User: The target is an AraC family transcriptional regulator from an unclassified Pseudoxanthomonas, possibly just one domain of it.

Target sequence: MTTSLALVPRTSLLPYFLTPETAPAQQAAVAGLAPWQANSVVRMMLSQLAARISTTALARECGLSRGHFSRAFKQTFGLPPHSWRHVQRIALAKTMLAEDRHALTDIAAQCGFSDQAHFTRAFKADTGTTPLAWRRQAMTATLSVNAKDVRTAMPSSYA

Starting nanobody: QVQLQESGGGLVQPGGSLRLSCAASGDIFGVFLVGWYRQAPGHQRELVAVKFVGGPPQYTESVKGRFTISRDNARKMVYLQMNSLKPEDTAVYYCNALAWSLGGGTASLDDYWGQGTQVTVSS

Where is the site?

Expert: It is mostly helical, taking in target P35 to S47, T76, F77 and W84 to Q110, with nearby loops. Both chains are numbered sequentially, without antibody numbering. All structures and binding effects here are computed, not measured.

User: In the binder's CDR2, Q58 rests against target P35. What does Q to L at position 58 do?

Expert: The variant is predicted to bind far better and becomes the baseline. The pose shifts, L58 keeps P35, and binder L47 gains target N39. A nonpolar side chain probably suits the proline ring better than an amide.

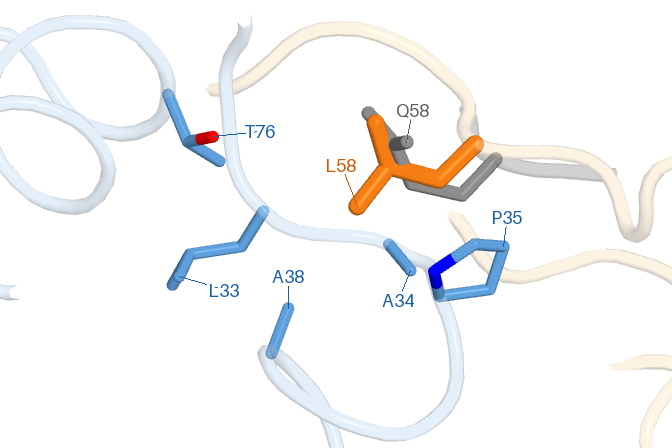
Q to L at position 58 near target P35 and T76, with the old side chain gray, the new one orange and target residues blue. The close-ups each come from a single predicted structure, whose polar contacts are dashed; only those that persist from model to model count as bonds in the text.

User: In CDR1, G30 has no steady contact and L33 grazes target N39 and R43. What about G to R at position 30 with L to S at position 33?

Expert: Computed binding goes up, and both edits are kept. R30 only brushes target H102, and S33 target Y16. The pose shifts, bringing binder F29 and V31 against target L18 and F17, which may matter more than either new side chain.

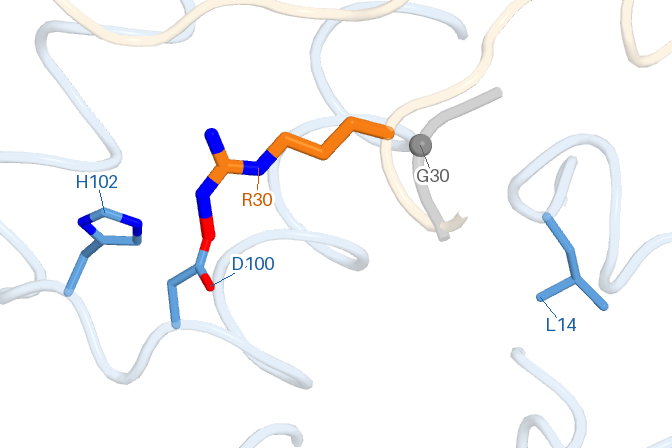
G to R at position 30, with target L14, D100 and H102.

User: Binder P56 touches target T76, while L58 now covers P35 and T76. Suppose we take P to N at position 56 and L to Q at position 58?

Expert: The predicted effect is strongly negative. N56 forms a backbone hydrogen bond with T76, but Q58 retains only P35. This fits the earlier preference for leucine, though losing the rigid proline could contribute.

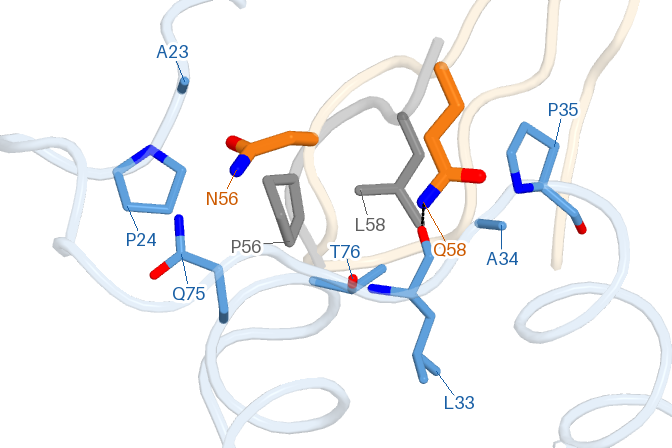
P to N at position 56 and L to Q at position 58, with target P35 and T76.

User: In CDR3, W100 lies against target L46, L49 and L92, and D111 forms a salt bridge with target R43. How do W to S at position 100 and D to F at position 111 fare?

Expert: This variant is far less likely to bind, by the model, and cannot be placed reliably. Removing both a large hydrophobic ring and a charge pair is the likely cause, though their shares are unknown.

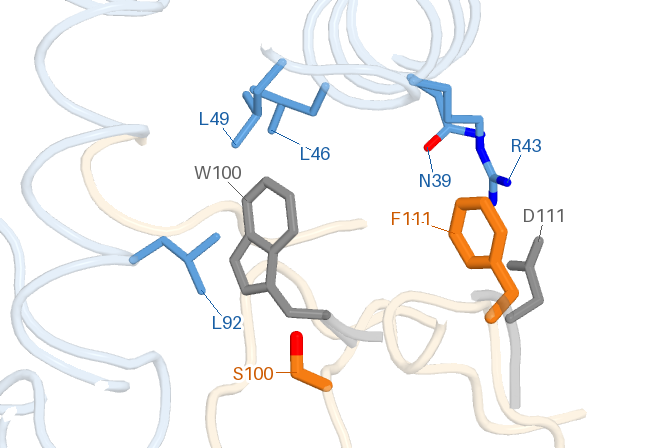
W to S at position 100 and D to F at position 111, overlaid on the earlier pose with target R43, L46, L49 and L92.

User: Binder F29 touches target L18, and G105 skims target A109 and Q110. What of F to N at position 29 with G to V at position 105?

Expert: Computed binding hardly moves, so the baseline stays. N29 lightly touches target P15, L18 and T95, while V105 skims the same residues as before. Neither original side chain seems essential.

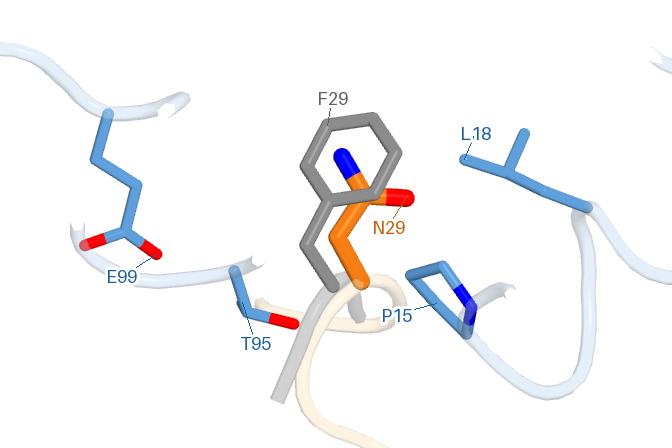
F to N at position 29, with target P15, L18 and T95.

User: Binder I28 sits against target F17, and G54 grazes target F77. And I to L at position 28 with G to S at position 54?

Expert: The variant is predicted to bind about as well and is not kept. L28 preserves the F17 contact, and S54 only brushes target F77 and W84. Such mild edits probably alter little.

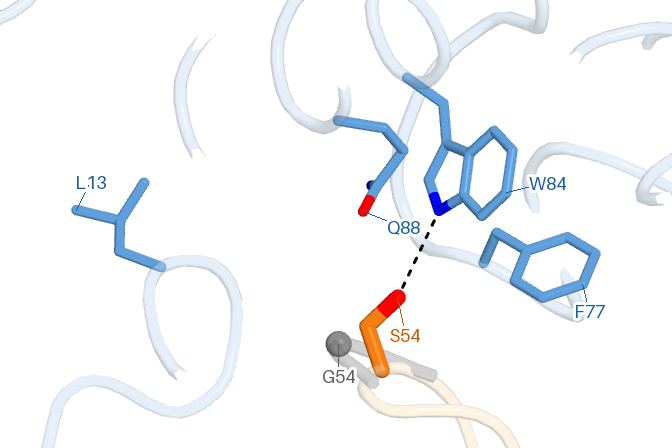
G to S at position 54, with target F77 and W84.

User: Binder D111 pairs with target R43. What does D to N at position 111 do alone?

Expert: It is predicted to impair binding. N111 still hydrogen bonds to R43, but the salt bridge goes, and the pose shifts away from several CDR1 contacts. With side-chain size nearly unchanged, the lost negative charge is the likely cause.

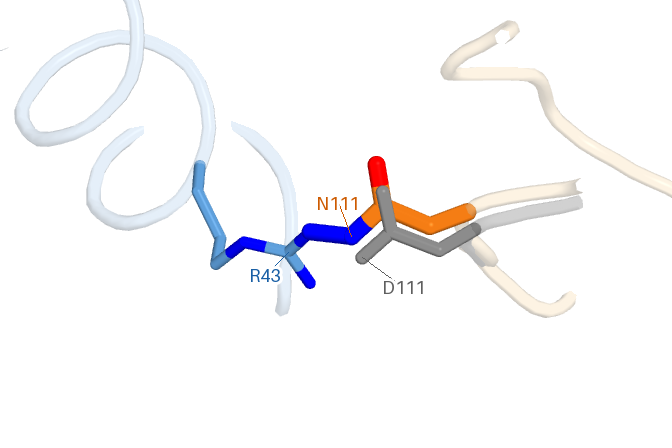
D to N at position 111 beside target R43, with the old binder overlaid on the new pose.

User: Binder S33 brushes target Y16, and L98 leans on target R43. What follows from S to R at position 33 and L to R at position 98?

Expert: Computed binding goes down sharply, and no trustworthy pose emerges. Added positive charge near R43 may repel it, or the long side chains may crowd the interface. Neither edit is isolated.

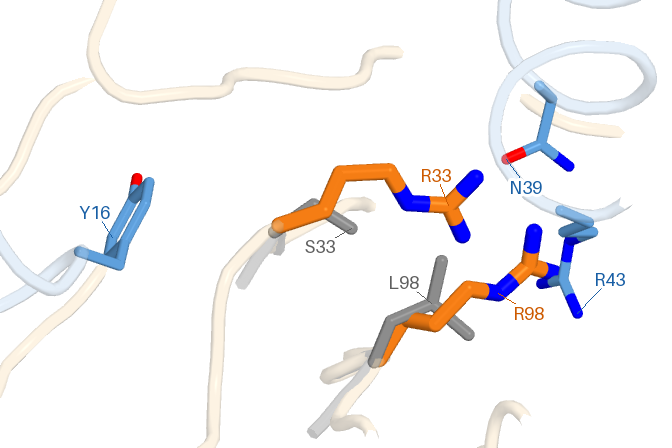
S to R at position 33 and L to R at position 98, overlaid on the earlier pose with target Y16, N39 and R43.

User: Binder L58 covers target P35 and T76, and W100 the three target leucines. How about L to Y at position 58 with W to L at position 100?

Expert: The variant is predicted to bind far worse. In a shifted pose, Y58 keeps only P35, and L100 just grazes L92. Leucine may be too small to span tryptophan's patch, although tyrosine may also fit poorly.

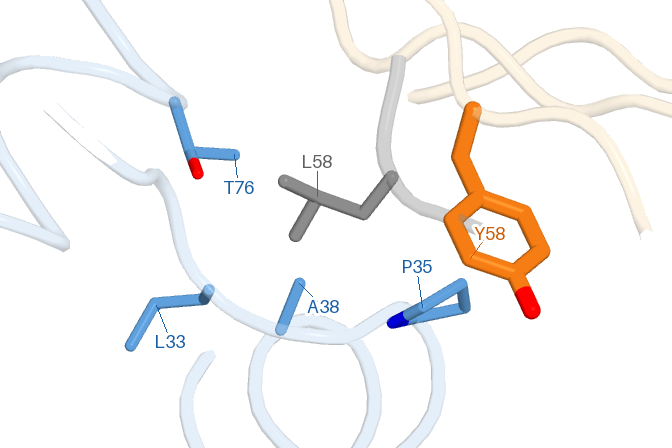
L to Y at position 58, with target P35 and T76.

User: In CDR2, F52 contacts target A38, N39, V42 and F77, and V53 touches target Y16. What about F to T at position 52 and V to E at position 53?

Expert: The predicted effect is negative. The pose shifts and E53 gains a hydrogen bond involving the backbone with target W84, but T52 reaches only V42 and F77. The smaller side chain plausibly leaves this patch underfilled.

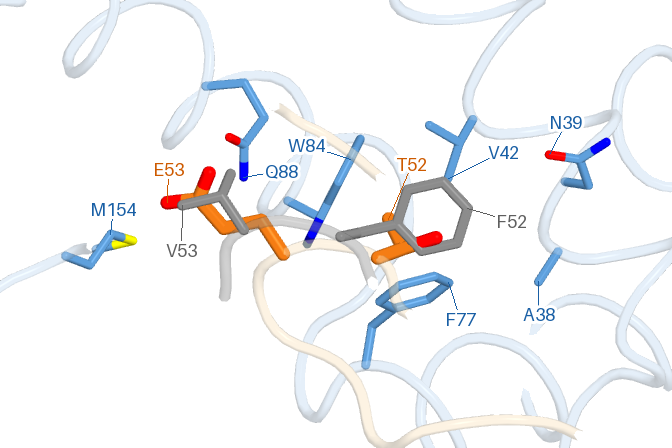
F to T at position 52 and V to E at position 53, with target A38, V42, F77 and W84.

User: Binder R30 grazes target H102, and F52 occupies that same patch. What if we take R to A at position 30 and F to K at position 52?

Expert: Binding becomes much less likely, by the model, with no dependable placement. A charged lysine on a largely nonpolar surface is the likelier problem, but this pair cannot establish that.

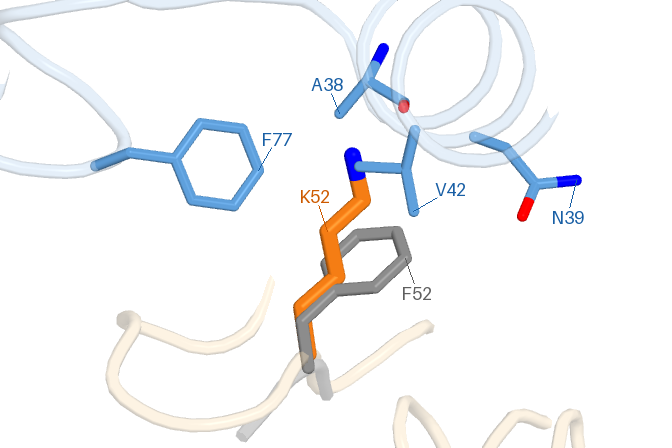
F to K at position 52, overlaid on the earlier pose with target A38, N39, V42 and F77.

User: And R to D at position 30 alone, replacing the arginine beside target H102?

Expert: The predicted effect is roughly neutral, and the baseline stands. D30 hydrogen bonds to target T95 as the pose shifts, trading CDR1 contacts for CDR3 ones. Tolerating a charge reversal suggests arginine is dispensable here, pointing further to K52 in the previous variant.

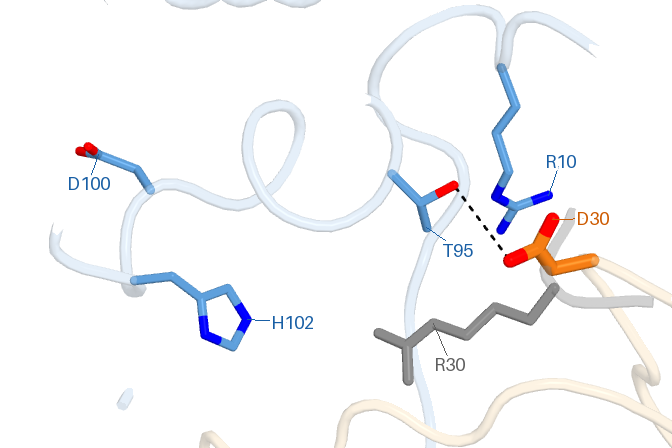
R to D at position 30, with target T95 and H102.

User: In CDR2, G55 lightly touches target T76 and F77. What does G to Y at position 55 do?

Expert: It is predicted to improve binding and joins the baseline. Y55 lies against F77 and hydrogen bonds to its backbone and to target W84. The ring probably fills space that glycine leaves empty, while also offering a polar group.

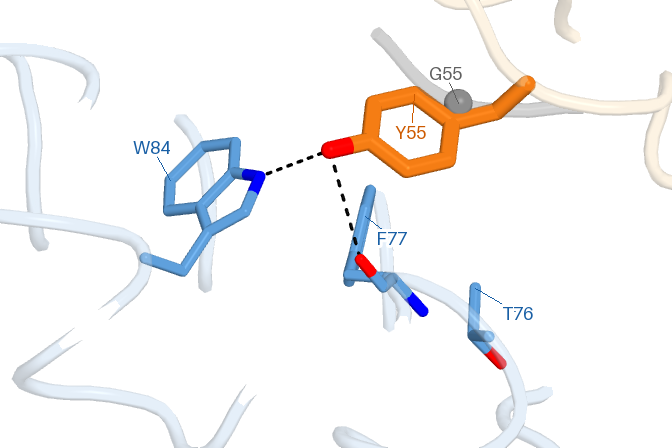
G to Y at position 55, with target T76, F77 and W84.

User: Binder F29 now just grazes target P15 and L18, while F32 contacts target V42, L46, W84 and Q88. What about F to L at position 29 with F to V at position 32?

Expert: This variant is predicted to bind better and becomes the baseline. L29 brushes target E99, and V32 keeps only L46. The pose shifts, Y55 loses its bond to the F77 backbone, and binder L102 and G103 engage target Q110. Less bulk in CDR1 may let CDR3 settle closer, but neither edit can be credited alone.

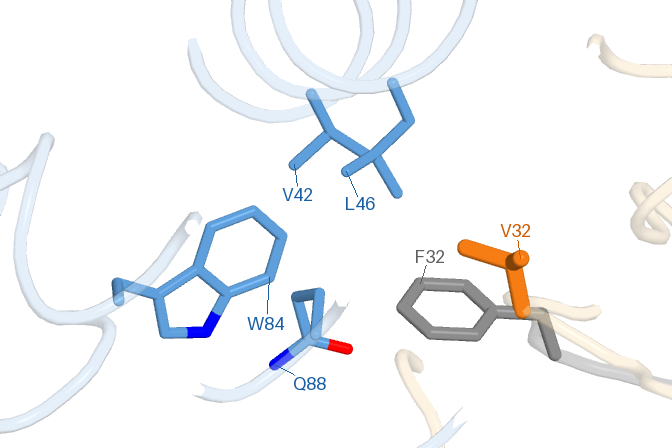
F to V at position 32, with target V42, L46, W84 and Q88.

User: In CDR3, N96 skims target R43, and L109 lies along target R43, L46 and S47. How do N to L at position 96 and L to Y at position 109 fare?

Expert: Computed binding goes down, so neither is kept. L96 makes no steady contact, while Y109 keeps the same partners. The shifted pose separates binder L98 from R43 and breaks a salt bridge the baseline now has between binder R30 and target E99, perhaps explaining the drop.

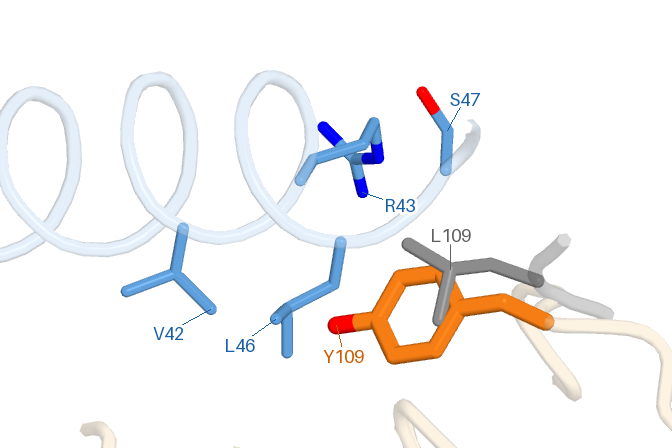
L to Y at position 109, with target R43, L46 and S47.

User: Which design is best overall?

Expert: The baseline carrying L29, R30, V32, S33, Y55 and L58. It is predicted to bind far better than the start, with a confidently modelled interface.

Its sequence: QVQLQESGGGLVQPGGSLRLSCAASGDILRVVSVGWYRQAPGHQRELVAVKFVGYPPLYTESVKGRFTISRDNARKMVYLQMNSLKPEDTAVYYCNALAWSLGGGTASLDDYWGQGTQVTVSS

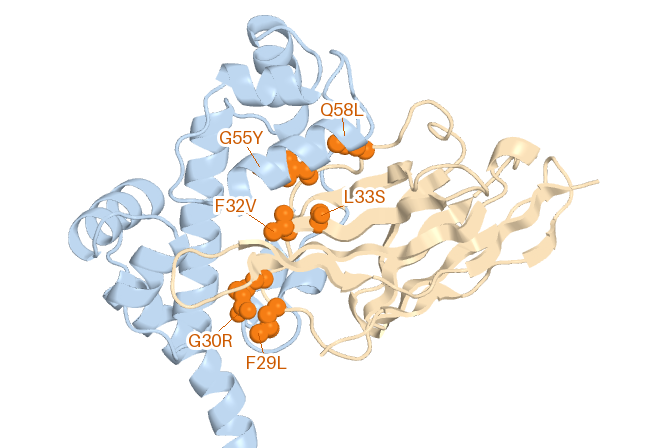
The final complex, with the target pale blue, the binder pale orange and side chains that differ from the start as orange spheres.

User: So what does this target want from a binder?

Expert: The predictions favor nonpolar coverage with well-placed polar partners. Single edits support leucine at binder position 58 against target P35 and T76, tyrosine at 55 against target F77 and W84, and a negative charge at 111 facing target R43.

Paired edits suggest keeping large aromatics at binder positions 52, over target A38, V42 and F77, and 100, over target L46, L49 and L92. They also point to retaining binder L98 and L109 beside R43, and to smaller side chains at 29 and 32. The CDR3 backbone adds hydrogen bonds to target Q110.

The predictions disfavor shrinking the aromatics at 52 and 100, neutralizing 111, and putting positive charge near R43 or on the patch beneath 52.